# A minibinder against a Pseudomonas LuxR family regulator

The starting design was an 86-residue minibinder that laid its second and third helices against a LuxR family transcriptional regulator from Pseudomonas. All structures and changes in binding described here were computed, not measured.

Target: MNSKIVSGLWKGHLGKGLAPRELQYVMSAAQGMTAKEIARQFNVAACTVAKRLSSAMFKLGVTRQTALVAEAMRREIIVALPESPNPQGSAGESNDGVLIA

Starting binder: SLDRERREIRRLYRAVRRLQRLARRRAKSSRKRRRIPRIDRQFTAVFPVLRPRARRAKDPEERRRRIEEMLAFLRVYARLFLRLLS

On binder helix 2, Gln42 and Val46 rested on the target helix running through Thr66 and Met73. To either side, binder Arg35 and Arg53 formed salt bridges with target Glu37 and Glu76. Helix 3 covered target Leu9, Trp10 and Gln31.

## Along the contact helices

The first mutant changed glutamate 68 and leucine 80 to arginine, and predicted binding weakened. These helix 3 residues had touched target Pro82 and Gln31, respectively. The mutant could not be placed reliably, so contacts offered no explanation, and the starting design remained the running best.

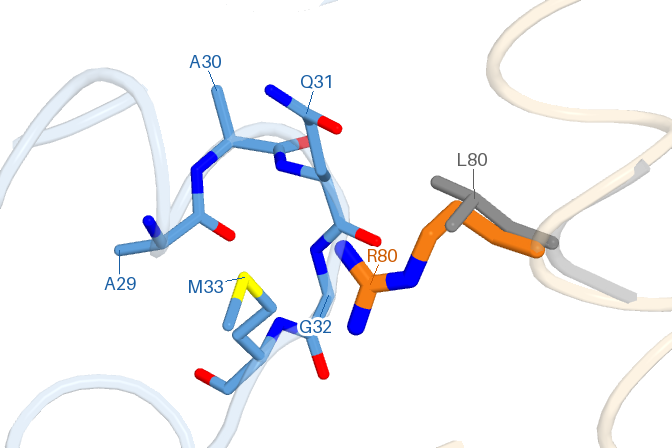
Leucine 80 (gray) to arginine (orange), overlaid on the earlier pose, with target Ala29 to Met33 in blue. Dashes in these pictures mark polar contacts in a single prediction; some don't hold up in repeat predictions, and the text doesn't count them.

Introducing alanine 45 to aspartate with phenylalanine 73 to leucine raised predicted binding, and both were carried forward. On helix 2, Ala45 had only grazed target Ala70, whereas aspartate formed a salt bridge with target Arg64 and a hydrogen bond to Thr66. On helix 3, Leu73 kept the contact with target Met73 and added Trp10. The charge pair plausibly helped, although the pose shifted and neither mutation was tested alone.

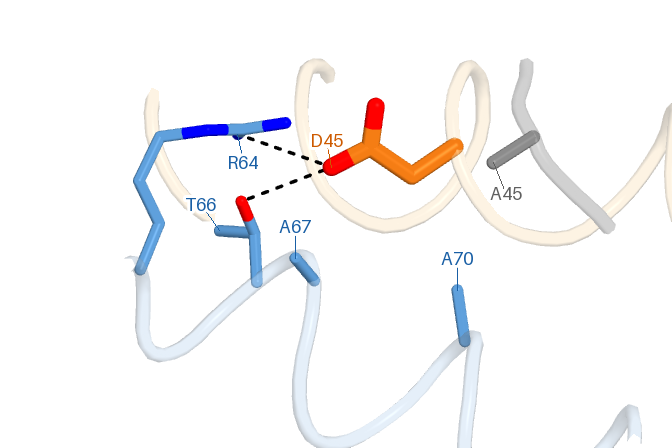
Alanine 45 to aspartate, with target Arg64, Thr66 and Ala70.

In the mutant combining arginine 35 to leucine and alanine 72 to leucine, modelled binding was greatly diminished. Arg35 on helix 2 had paired with target Glu37, and Ala72 on helix 3 had met target Ala80. Lost charge or added bulk may have hurt, but no dependable pose emerged, and the pair was dropped.

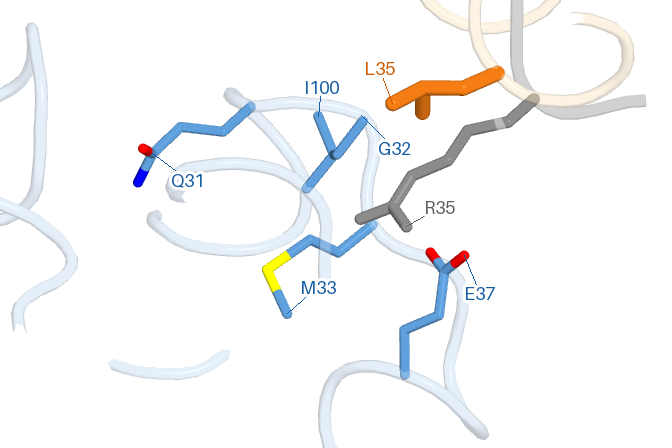
Arginine 35 to leucine, with target Gly32 and Glu37.

## Helix 3 and its surroundings

The glutamate 69 to leucine mutant was expected to bind less avidly than the running best. It replaced a negative charge near target Glu76 with packing against target Met73 and Arg74, an attractive exchange locally. However, the pose shifted, and binder Arg31 and Arg35 lost their salt bridges to target Glu37. Such losses perhaps outweighed the gains, which included a replacement bridge from binder Arg38.

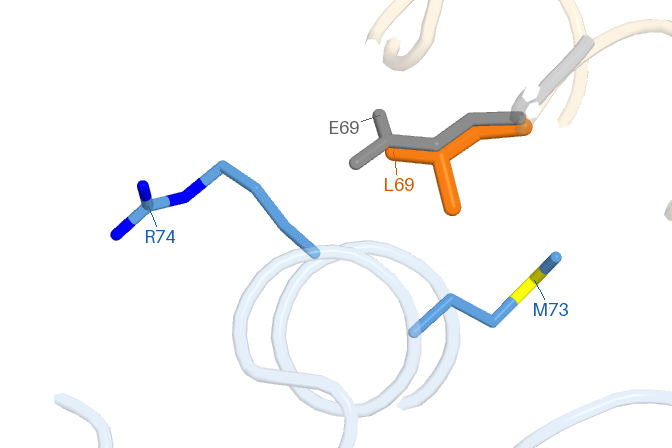
Glutamate 69 to leucine near target Met73 and Arg74, with the old binder overlaid on the new pose.

Leucine 80 to arginine, now alone, was computed to be unfavorable for binding. Arginine still lay against target Gln31 and added a hydrogen bond to its backbone. The cost may have arisen on helix 2, where Ile39 lost touch with target Gly32 and Gln42 moved its hydrogen bond from the backbone of target Ala30 to Ala29.

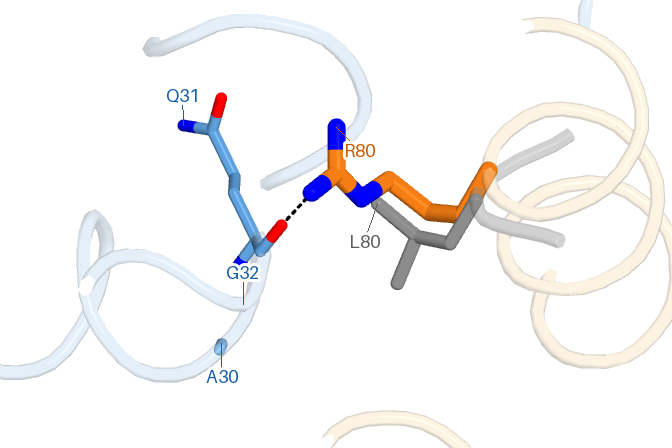
Leucine 80 to arginine, with target Ala30, Gln31 and Gly32.

When the binder took on arginine 75 to tyrosine, the predicted result was weaker binding. Arginine had lacked a steady partner, while tyrosine leaned on target Glu83. That added contact did not explain the decline, though removing a positive charge near a glutamate may have mattered.

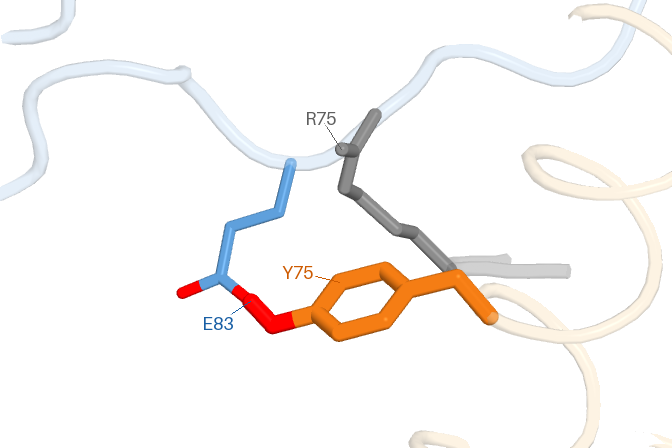
Arginine 75 to tyrosine, with target Glu83.

For leucine 50 to asparagine with arginine 79 to tryptophan, predicted binding strength shrank sharply. Leu50 on helix 2 had covered target Met73, and Arg79 on helix 3 had lain along target Leu9. A polar amide might suit methionine poorly, but without a trustworthy pose the cause stayed open.

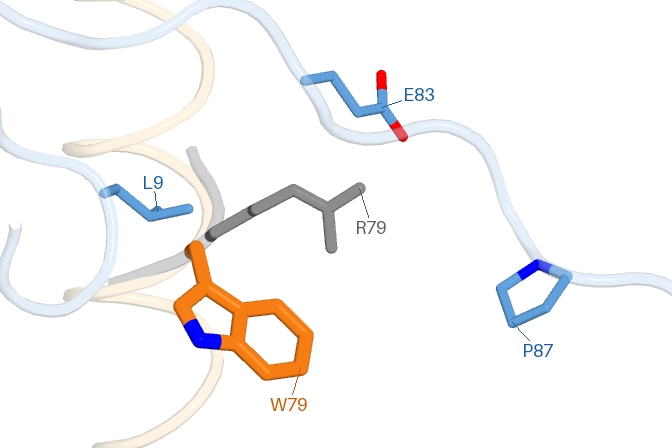
Arginine 79 to tryptophan, with target Leu9, Glu83 and Pro87.

Introducing leucine 73 to valine and leucine 80 to tyrosine raised predicted binding greatly, giving a new running best. The smaller Val73 gave up target Trp10 and only brushed Met73 and Ala80. Binder Tyr80 stayed against target Gln31 while hydrogen bonding to Trp10 and the Ala30 backbone. A ring bearing a hydroxyl can both pack and hydrogen bond, which probably suited this site, although its share was not isolated.

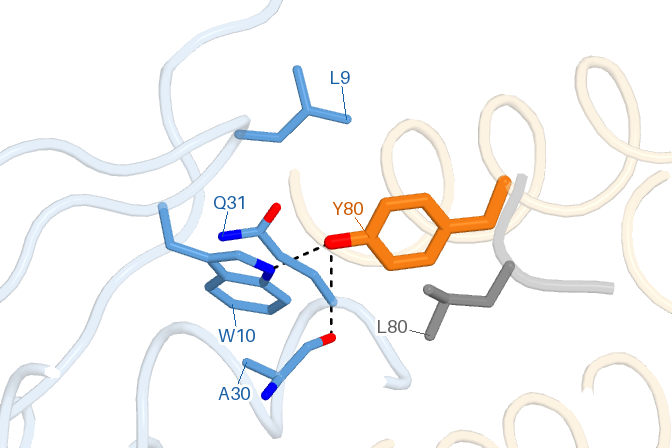
Leucine 80 to tyrosine, with target Leu9, Trp10, Ala30 and Gln31.

## Charged positions in and around the interface

With arginine 18 to serine and arginine 53 to aspartate, modelled binding was greatly diminished. Position 18 on helix 1 had no stable target contact in either form. On helix 2, Asp53 lost the salt bridge to target Glu76 and scarcely reached Arg74. Reversing the charge opposite an acidic residue seemed the likelier cause.

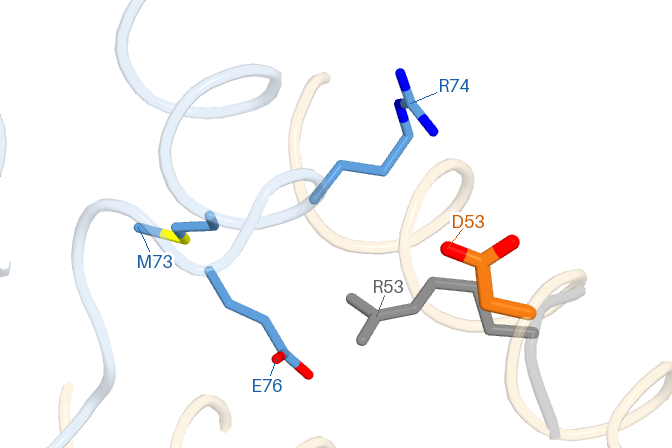
Arginine 53 to aspartate, with target Met73, Arg74 and Glu76.

The mutant carrying arginine 38 to valine and aspartate 45 to asparagine was expected to bind far less avidly than the running best. On helix 2, Arg38 had bonded to target Gly32 and Glu37, and Asp45 to target Arg64, Thr66 and Ala67. Both neutral replacements made only glancing contact, suggesting that one or both polar networks mattered.

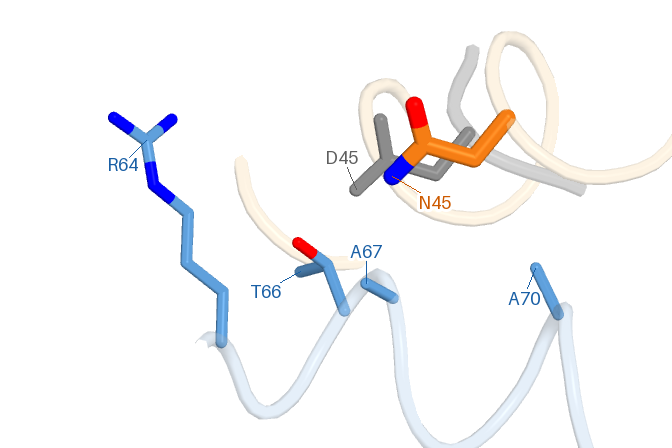
Aspartate 45 to asparagine, with target Arg64, Thr66 and Ala67.

Aspartate 45 to leucine with leucine 82 to proline was computed to be strongly unfavorable. In a shifted pose, binder Leu45 still touched target Thr66 but lacked aspartate's salt bridge and hydrogen bonds. Binder position 82 had no steady target partner before or after, though proline could have disturbed helix 3.

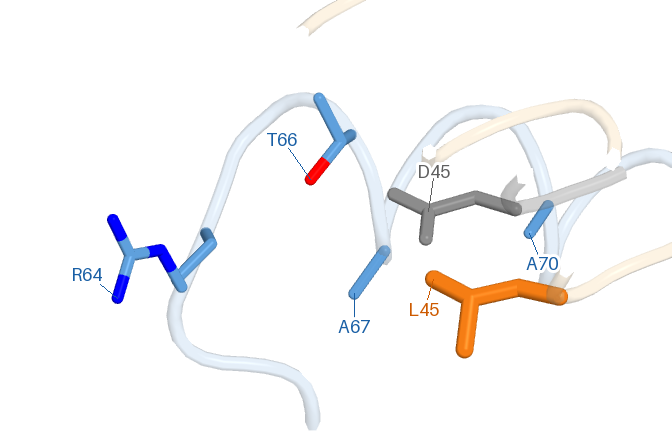
Aspartate 45 to leucine, with target Arg64, Thr66 and Ala67.

When the binder took on leucine 22 to methionine and arginine 79 to glutamine, predicted binding fell. Position 22 on helix 1 stayed out of the interface, and Gln79 on helix 3 met target Leu9 as arginine had. These contacts left the loss unexplained.

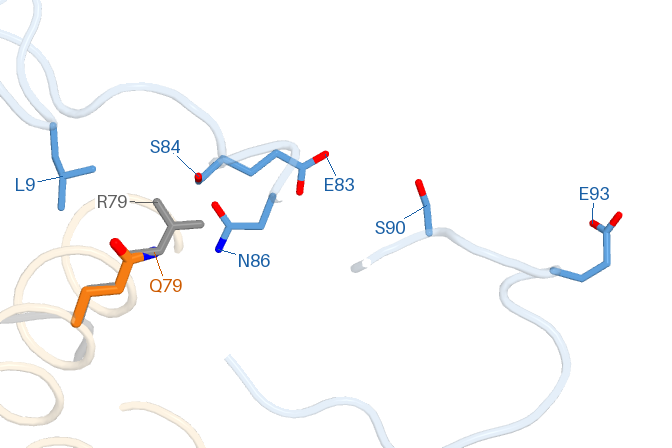
Arginine 79 to glutamine, with target Leu9, Glu83 and Glu93.

For glutamine 42 to leucine with arginine 53 to asparagine, both on helix 2, predicted binding strength shrank. Gln42 had contacted target Ala30, Thr66 and Val69, but in the mutant's different pose Leu42 made only a backbone hydrogen bond to Thr66. Binder Asn53 lost the bridge to target Glu76, which may have helped hold the earlier pose.

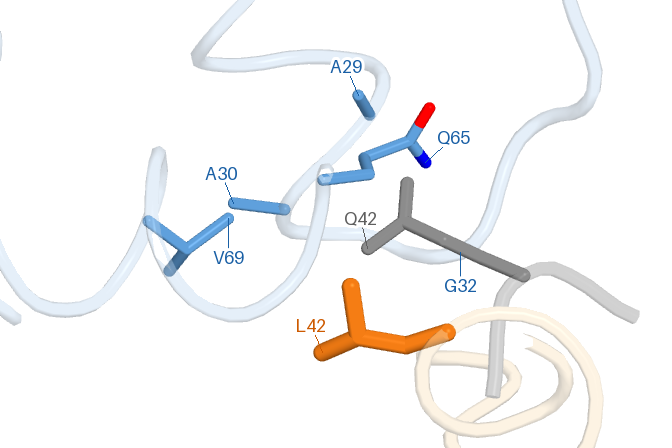
Glutamine 42 to leucine near target Ala30 and Val69, with the old binder overlaid on the new pose.

Introducing aspartate 59 to serine left predicted binding about intact. Neither side chain engaged the target steadily from this binder loop, and the mutation was not kept.

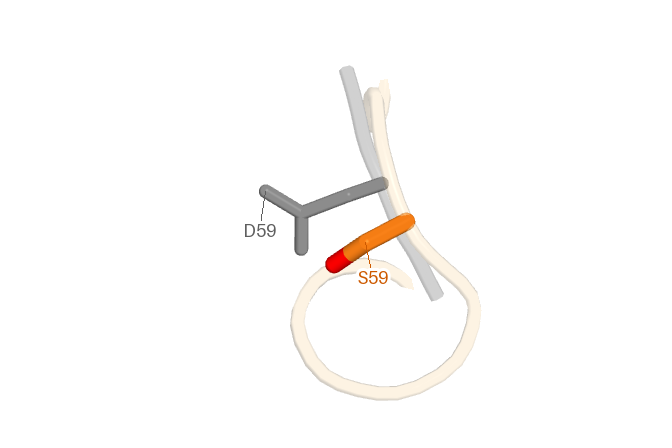
Aspartate 59 to serine, with no target residue near enough to draw.

## The middle of helix 2

In the valine 46 to alanine mutant, modelled binding was enhanced, and it became the running best. Alanine still touched target Ala70 and Met73. As the pose shifted, binder Ala72 reached target Ala80 and binder Tyr77 reached Met73, although binder Arg38 lost its bridge to Glu37. The smaller side chain probably let helix 3 settle closer.

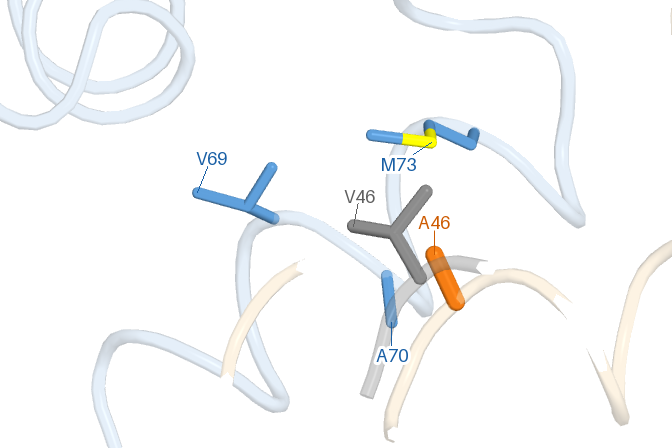
Valine 46 to alanine, with target Val69, Ala70 and Met73.

The mutant with isoleucine 39 to leucine and glutamine 42 to leucine was expected to bind more avidly than the running best, and both mutations were kept. Binder Leu39 rested on target Gly32, which isoleucine had only skimmed. Binder Leu42 gave up glutamine's hydrogen bond to the target Ala30 backbone but kept its packing on Ala30, Thr66 and Val69. Binder Tyr77 replaced Tyr80 in bonding to that backbone. Leu42 had earlier appeared in a rejected pair, a reminder that a double mutant cannot settle the value of either mutation.

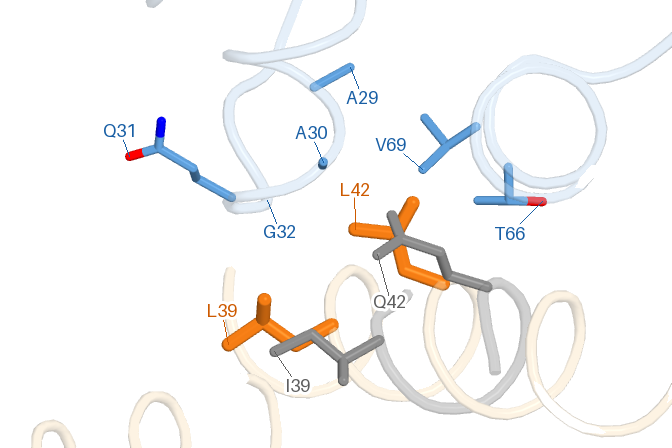
Isoleucine 39 and glutamine 42 to leucine, with target Ala30, Gly32, Thr66 and Val69.

## The whole interface

That mutant was the overall best, with a confidently modelled interface and far stronger predicted binding than the start. It carried the new residues Leu39, Leu42, Asp45, Ala46, Val73 and Tyr80.

Final binder: SLDRERREIRRLYRAVRRLQRLARRRAKSSRKRRRIPRLDRLFTDAFPVLRPRARRAKDPEERRRRIEEMLAVLRVYARYFLRLLS

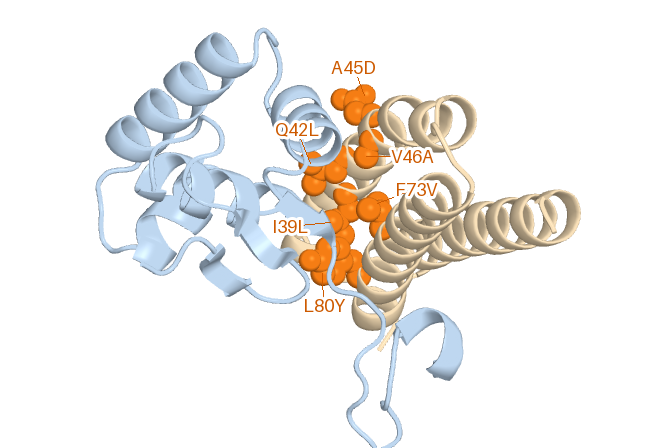
The final complex, with the target pale blue, the binder pale orange and the changed side chains as orange spheres.

The predictions favored a nonpolar center of modest bulk: leucines at binder positions 39 and 42 against target Gly32 and Val69, with binder Ala46, Leu50 and Val73 around target Met73. Beside it, they favored tyrosine at binder position 80, hydrogen bonded to target Trp10. Complementary charges framed this center, with binder Asp45 facing target Arg64, and binder Arg35 and Arg53 facing target Glu37 and Glu76. Of the retained mutations, only alanine 46 was tested alone.

The predictions disfavored leucine at binder position 69, tyrosine at 75 and arginine at 80, despite the contacts each added. With the caution owed to paired mutations, they also argued against removing the binder's charges at positions 35, 38, 45, 53 and 79.